# A nanobody against a Bradyrhizobium cofactor biosynthesis domain

A methionine, flanked by a glutamine and a glycine, sits in a surface loop of the dinitrogenase iron-molybdenum cofactor biosynthesis domain-containing protein from Bradyrhizobium. This protein, possibly just one domain of it, is the target, and the binder is a nanobody (VHH). Every structure and every effect on binding described here comes from computation, not measurement.

Target sequence: MKIDSTTFGTITIDGKTYEHDVVVRLSGEIVKRKKKLSKKLHGTSHVLSEDEARFLFERGCDQVVIGSGQMGNVHLSPEAEAYFERKGCEVLLKPTPEAIQMFNRSRARRIGLFHVTC

Starting nanobody: QVQLQESGGGSVQAGGSLTLSCAASGYTNIPYADGWFRQAPGKENEGVAAIYNSLGLITYADSVKGRFTISRDNAKDTVYLRMNSLKPEDTAIYYCASTFPNSRTGRYYLYWGQGTQVTVSS

Folding the sequences together gives this model.
């Protein structure tokens, strides 16, 4: 699978364009980001909560690639950072245009979270 | 102290052209990215174009692709938005923005300009 491109509000994966934030599972399945898990705890989807980190993590994941938005607005809460550290899952967090390049280049067992609206 | 100042806004007839400038001061490094955003009356802020300086990548919103061109003069720390084939729906306040990484935390921080009005008449 290949993440083709991103621009403001969109991400294109295997020729299909999504107009919302997405999660790419270990299997390659594309699902919608569960922004409520971060909004409920932090009042914004720009601070990733521990609850959202738990939703993202899958057993066997070596790496989570996070696209933090076109201008890099998203960061992890300390609790989310600690969660991935405890799971032995490396976090790669970059603005979304760079994050999709990292995702495509990675040979790790990785998941992706891509914020695209900002 | 980083400051961004837009200029070049104004009124133009549909089909016309304008070039916006965003002059920056107080930068110690070239930003990770520079962007143009706009807000039309009663609408949310939307991204228009971005240039990712170290990546050598430029992105455009679909609504402006082929009509707008973003560029940067690194010597002047000035970002431009050349807008051709303007439409009434391009009417908005246009803001420039720059983002920088914090090398200690890995977080990005964003600076905004004050905005410049662009009005496109039928």
């Amino acid at each position: 699978m290949k993440i083709d491109s991103t621009t403001f509000g969109t991400i294109t994966i295997d020729g299909k364009t999504y107009e919302h934030d997405v999660v790419v599972r270990l299997s390659g399945e594309i699902v919608k980001r569960k922004k409520k898990l971060s909004k409920k705890l932090h009042g914004t989807s720009h601070v990733l909560s521990e609850d959202e980190a738990r939703f993202l993590f899958e057993r066997g994941c070596d790496q989570v690639v996070i696209g933090s938005g076109q201008m890099g607005n998203v960061h992890l809460s300390p609790e989310a950072e600690a969660y991935f550290e405890r799971k032995g899952c490396e976090v790669l967090l970059k603005p979304t245009p760079e994050a999709i390049q990292m995702f495509n280049r990675s040979r790790a067992r990785r998941i992706g979270l891509f914020h695209v609206t900002c | 102290q980083v400051q961004l100042q837009e200029s070049g806004g104004g009124s133009v007839q549909a089909g016309g052209s304008l070039t916006l400038s965003c002059a920056a001061s107080g930068y110690t490094n070239i930003p990770y990215a520079d962007g143009w955003f706009r807000q039309a009356p009663g609408k949310e802020n939307e991204g228009v174009a971005a240039i990712y300086n170290s990546l050598g990548l430029i992105t455009y919103a679909d609504s402006v692709k082929g009509r707008f061109t973003i560029s940067r003069d690194n010597a002047k720390d000035t970002v431009y938005l050349r807008m051709n084939s303007l439409k009434p729906e391009d009417t908005a306040i246009y803001y420039c923005a720059s983002t920088f990484p914090n090398s200690r935390t890995g977080r990005y921080y964003l600076y905004w300009g004050q905005g410049t009005q662009v009005t496109v008449s039928s």

Numbering is sequential along each chain, with no antibody scheme. The methionine is target M71, in the loop running from Q70 to H75. The target site also includes T6, T7 and F8, and a stretch leading from K94 and P95 into a helix bearing P97, E98 and Q101.

At the start, binder F37, T99 and L110 gather around M71, while binder Y32 and L55 meet E98. Changes are always in the binder, and each candidate is compared with the reference, the best design so far.

## The methionine loop and the start of the helix

The first candidate is S54E/Y108P, and predicted binding is greatly reduced. In CDR3, Y108 lies against target G72 and P95, whereas proline only grazes G72 and H75. In CDR2, E54 brings a negative charge near target E98, and binder Y60 loses its backbone hydrogen bond to target T7. Lost packing and charge repulsion may both contribute.

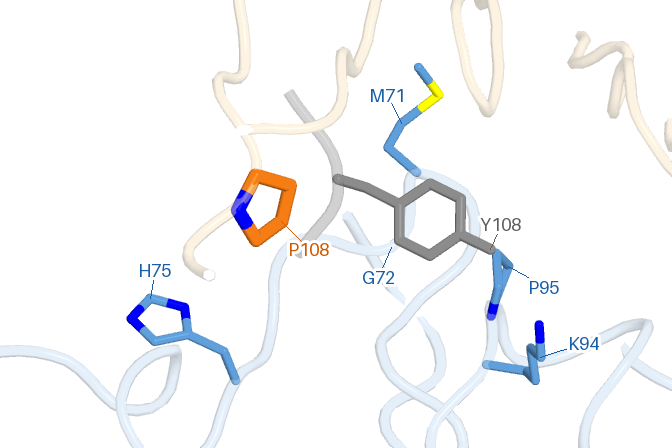
Y108P near target M71, G72, H75, K94 and P95, with the old side chain gray, the new one orange and target residues blue. In every panel, a dashed line is a polar contact in that particular model; the text goes by what most predictions agree on, which may be fewer bonds.

With Y32R/T59S/T99F, predicted binding falls sharply. The model cannot place this binder reliably. The changes remove a CDR1 tyrosine that hydrogen-bonds to target E98 and a CDR3 threonine that bonds to the M71 backbone, a role that phenylalanine's side chain cannot fill.

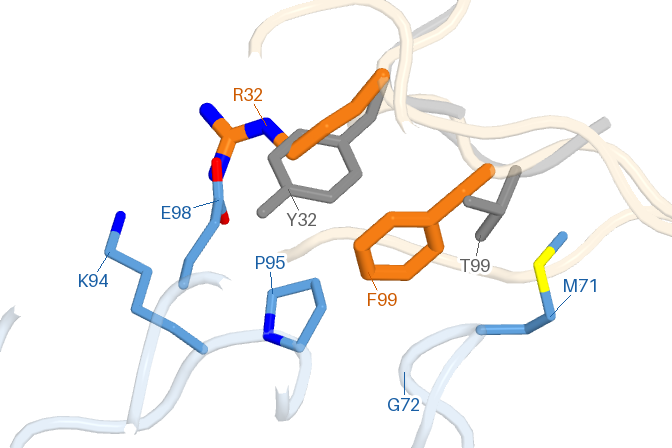
Y32R and T99F beside target M71, G72, K94, P95 and E98.

A33V/Y52T improves predicted binding. Where alanine only brushes target M71, valine rests against both M71 and P95. T52 gives up the tyrosine's contacts with target Q70 and P97 but meets P95 and hydrogen-bonds to E98. Binder L55 gains a backbone bond to E98 as Y32 loses its own bond there. The smaller residue may let CDR2 settle against the helix. This becomes the reference.

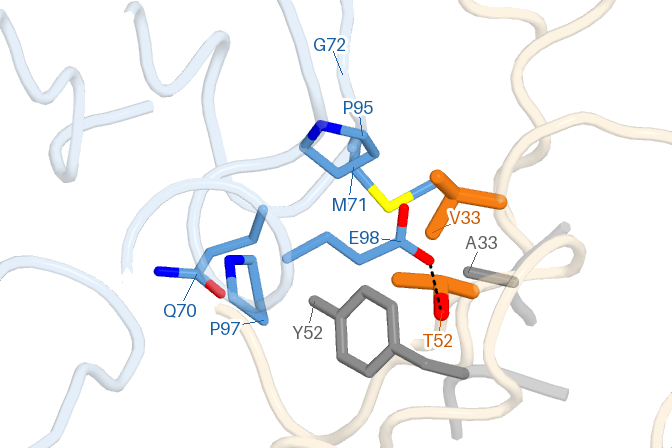
Y52T and A33V among target Q70, M71, G72, P95, P97 and E98.

Next comes S54D/L110F, for which predicted binding is reduced. D54 forms a salt bridge with target K94 but also sits near the like-charged E98. In CDR3, F110 keeps the contact with target M71 and adds N73. These gains may be outweighed by repulsion and the loss of binder Y60's bond to target T7.

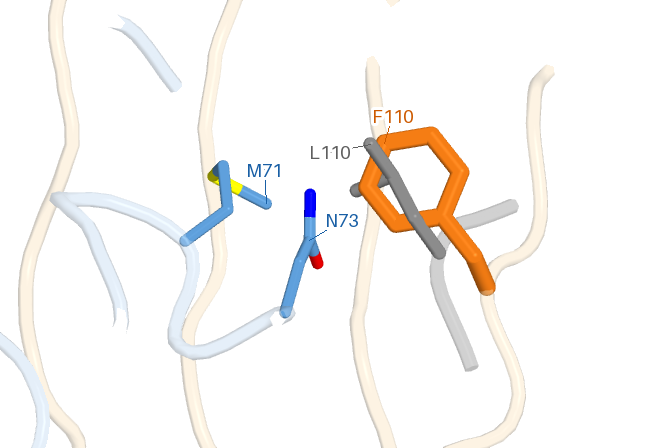
L110F next to target M71 and N73.

A97H/T99W brings a large reduction in predicted binding. The binder adopts a different pose, with W99 against target T44, H46 and V47, and the threonine's bond to the M71 backbone gone. Both original CDR3 residues are small and near M71, so the larger rings probably do not fit there.

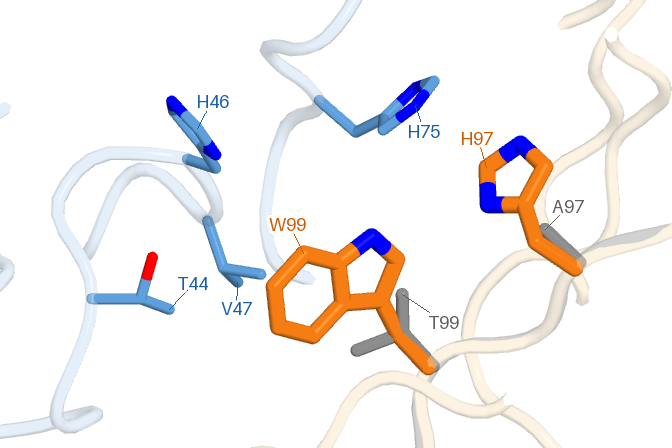
T99W and A97H with target T44, H46, V47 and H75, the old binder laid onto the new pose.

For G35F/S54K, predicted binding is much reduced. No dependable pose emerges, so the effect of lysine near target E98 cannot be read. Binder G35 lies just within reach of target M71, and a phenyl ring there could crowd it.

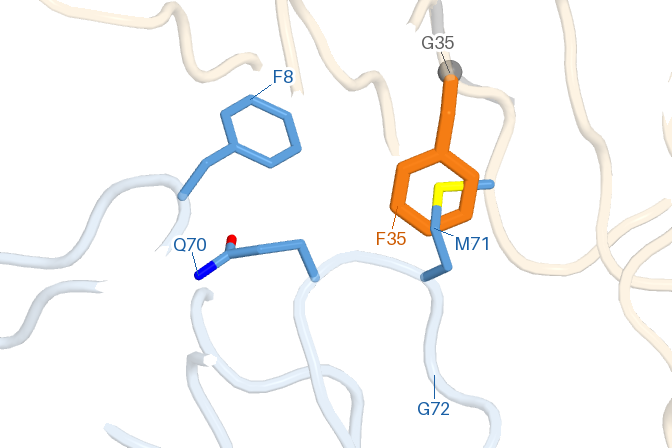
G35F near target F8, Q70, M71 and G72, with the variant laid onto the earlier pose.

The candidate D34T/S54E/Y108P shows improved predicted binding. E54 forms a salt bridge with target K94, though it remains near E98. P108 sits against target N73 and H75, replacing a tyrosine that by now has only faint contacts. T34, like the aspartate, hardly reaches M71, and binder Y32 loses its packing on the target.

Two of these changes fare badly in the first candidate. Here they accompany V33, T52 and T34, which suggests that their value depends on their surroundings. All three changes enter the reference.

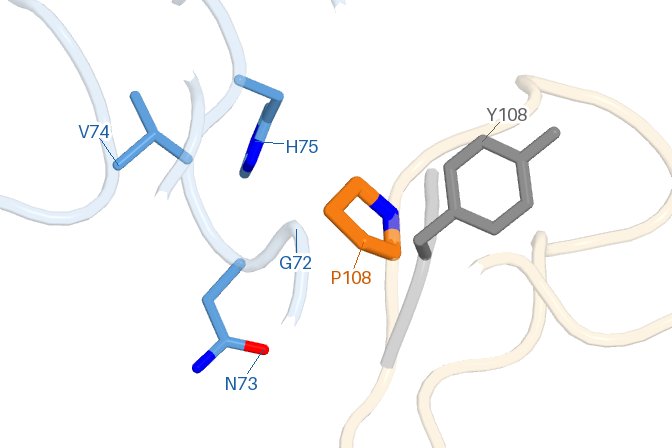
Y108P against target G72, N73, V74 and H75.

## CDR2 and its neighbors along the helix

Predicted binding for T34F/T52R/E54H/G56Y is greatly reduced. The model finds no convincing placement. The candidate gives up T52's hydrogen bond to target E98 and E54's salt bridge to K94 while adding considerable bulk. Arginine might be expected to suit E98, but no such benefit appears in this combination.

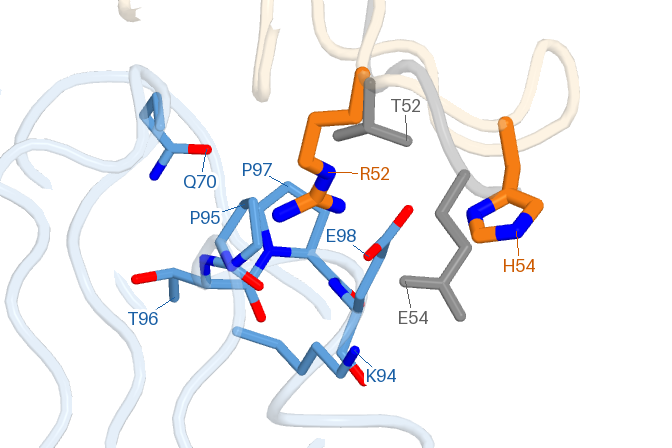
T52R and E54H near target Q70, K94, P95, T96, P97 and E98, with the variant laid onto the earlier pose.

L55Y/L57F/T59Y/T99Y also reduces predicted binding steeply. Its pose is uncertain. In the reference, the leucines cover target P97, E98 and Q101, T59 hydrogen-bonds to Q70, and T99 bonds to N73 and the M71 backbone. Four aromatic rings are probably too much for these close contacts.

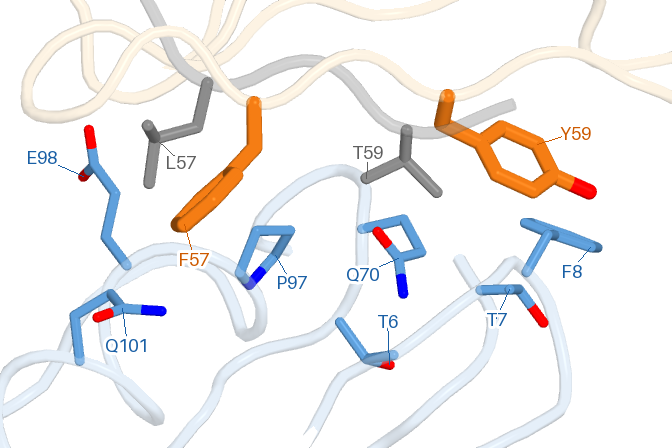
T59Y and L57F with target T6, T7, F8, Q70, P97, E98 and Q101.

With E54N/L55V, predicted binding is reduced. Neutral asparagine loses the salt bridge and scarcely reaches target K94 or E98. Valine still touches E98 but lacks the backbone hydrogen bond. Removing the like-charge pairing apparently does not make up for these losses.

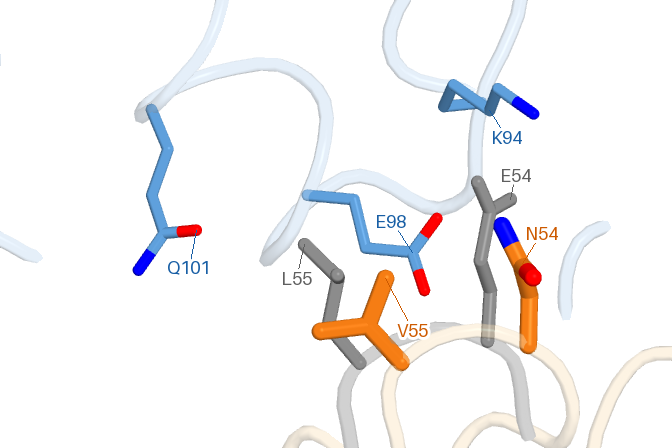
E54N and L55V facing target K94, E98 and Q101.

L55I/G56D/L57Y/A97N leaves predicted binding far lower. I55 also lacks the backbone bond to target E98, and Y57 retains only P97 of the leucine's helix contacts. D56 finds no lasting partner. N97 gains contact with target M71, but binder R107 loses its hydrogen bond to H75. A looser hold on the helix is a plausible cause.

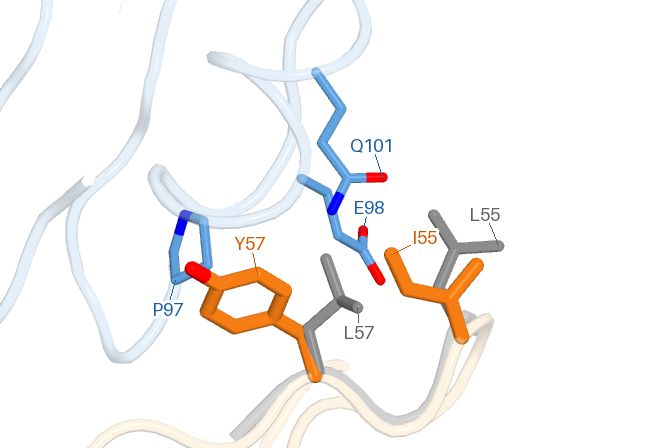
L57Y and L55I along target P97, E98 and Q101.

For T52H/E54G/G56N/S98W, the reduction in predicted binding is large. H52 trades target E98 for Q70 and P97, much like the starting tyrosine. G54 and N56 make no stable contact, and binder W98 only skims target M71. Although unchanged, binder L55 loses its backbone bond and L57 loses target E98 and Q101, suggesting that the whole loop shifts.

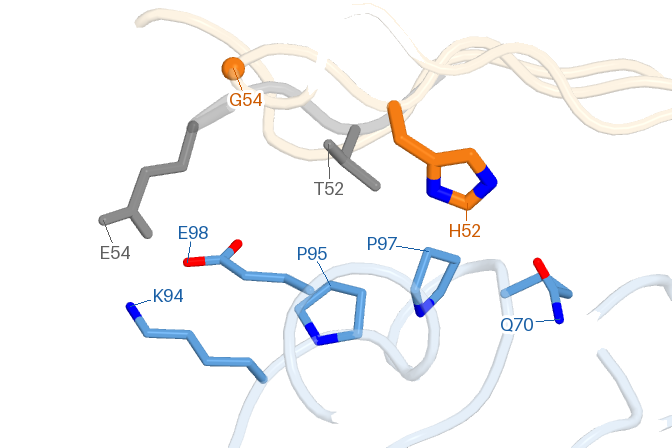
T52H and E54G with target Q70, K94, P95, P97 and E98.

V33A/T52L/R107K/P108Y strongly reduces predicted binding. A33 keeps target M71 but loses P95. L52 touches P95 and P97, yet has no hydroxyl to offer E98. K107 stays against target H75 without the hydrogen bond, and Y108 makes only glancing contacts. The E54 salt bridge and L55 backbone bond vanish too, again suggesting that position 52 helps seat its neighbors.

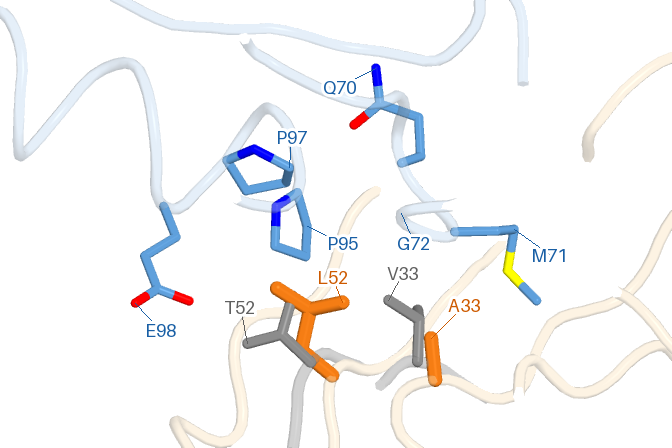
T52L and V33A among target Q70, M71, G72, P95, P97 and E98.

Under V33Y/T34M/A50W/T52K, predicted binding drops heavily. No trustworthy complex is modelled. Binder V33 already touches target M71 and P95, and A50 lies near F8, Q70 and M71, so large rings may overfill this space. T52's bond to E98 is also sacrificed.

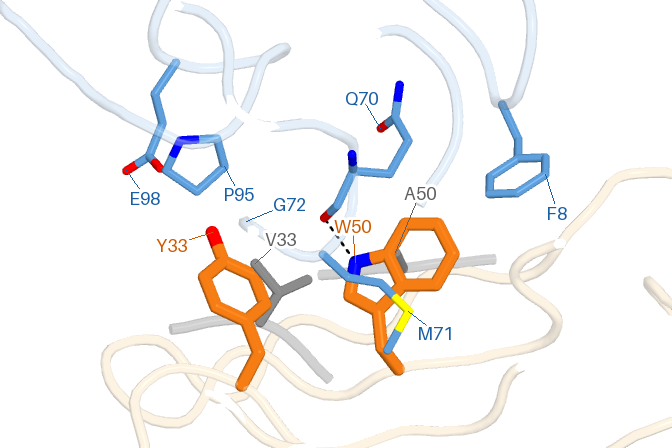
V33Y and A50W near target F8, Q70, M71, G72, P95 and E98, with the variant laid onto the earlier pose.

## CDR3 and the residues around the methionine

With I30E/P101I/R107I/L110M, predicted binding is improved. Flexible M110 lies against target M71 and N73, which leucine only grazes in the reference. I107 keeps the contact with target H75 without arginine's hydrogen bond. Binder Y32 regains target G72 and P95, and T59 adds packing against Q70. Binder positions 30 and 101 have no consistent target contact before or after. Closer packing may explain the gain, and all four changes carry forward into the reference.

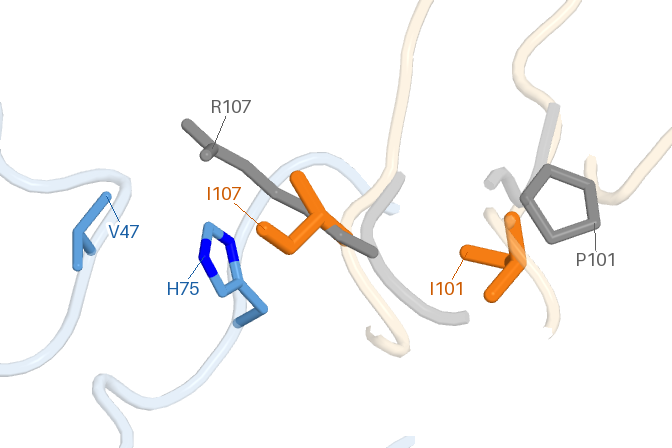
R107I and P101I with target V47 and H75.

V33I/L57R/M110I gives greatly reduced predicted binding. I33 and R57 touch the same target residues as their predecessors, but I110 loses M71 and only brushes N73, and binder Y32 leaves target G72. A branched side chain may lack methionine's reach, though these contacts do not fully explain so large a drop.

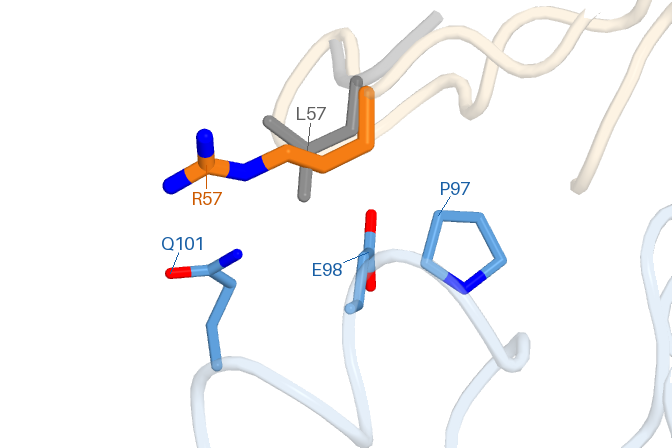
L57R against target P97, E98 and Q101.

Predicted binding is much reduced for L57I/M110E. The model cannot settle on a pose. Isoleucine alters the shape that meets target P97, E98 and Q101, while glutamate puts a charge where M110 meets nonpolar M71. Either could be responsible.

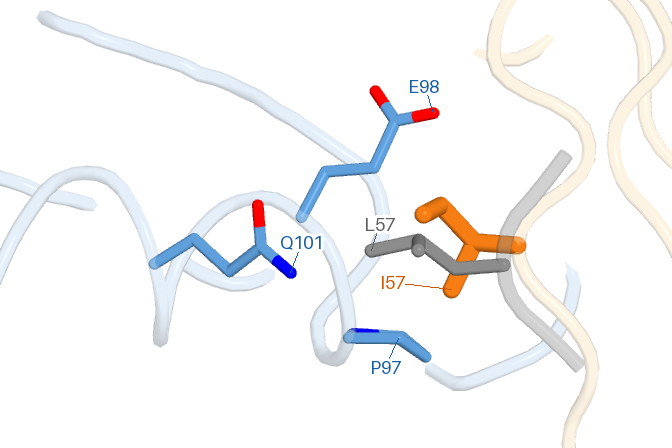
L57I beside target P97, E98 and Q101, with the variant laid onto the earlier pose.

G35Q/L55V/A97G reduces predicted binding by a wide margin. The placement is again unreliable. Glutamine adds bulk near target M71, glycine removes a methyl group near it, and valine replaces the leucine on target E98. Their effects cannot be separated.

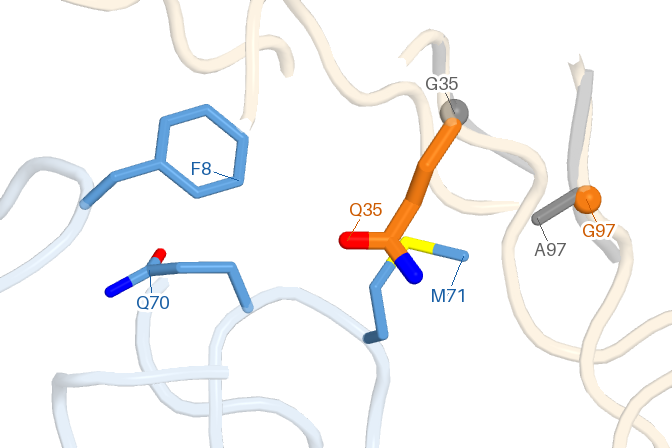
G35Q and A97G near target F8, Q70 and M71, with the variant laid onto the earlier pose.

## The whole interface

The best design combines A33V/Y52T, D34T/S54E/Y108P and I30E/P101I/R107I/L110M. Its predicted binding is greatly improved over the start, and its interface is modelled with confidence.

Final nanobody: QVQLQESGGGSVQAGGSLTLSCAASGYTNEPYVTGWFRQAPGKENEGVAAITNELGLITYADSVKGRFTISRDNAKDTVYLRMNSLKPEDTAIYYCASTFINSRTGIPYMYWGQGTQVTVSS

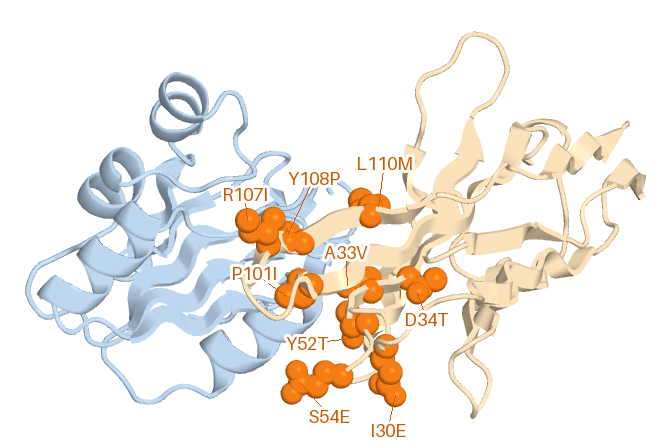
The final complex, with the target pale blue, the binder pale orange and side chains that differ from the start as orange spheres.

Every candidate carries several changes, so preferences at single positions are inferences. Around target M71, the predictions favor nonpolar contact from binder V33, F37 and M110, with a small hydroxyl-bearing T99 bonding to the target backbone. Binder Y32 covers target G72 and P95, while compact I107 and P108 meet H75.

Along the helix, they favor binder T52 as a small hydrogen-bond partner for target E98, and leucines at 55 and 57, with the backbone of 55 also bonding to E98. Glutamate at 54 suits target K94 in this setting, despite the nearby like charge. Binder T59 ties in target T7, F8 and Q70.

The predictions disfavor combinations that put bulky side chains at binder 35, 50, 52, 97 or 99, replace either CDR2 leucine, or place isoleucine or glutamate at 110. Overall, they favor modest side chains that enclose the target's methionine while preserving the hydrogen bonds to E98.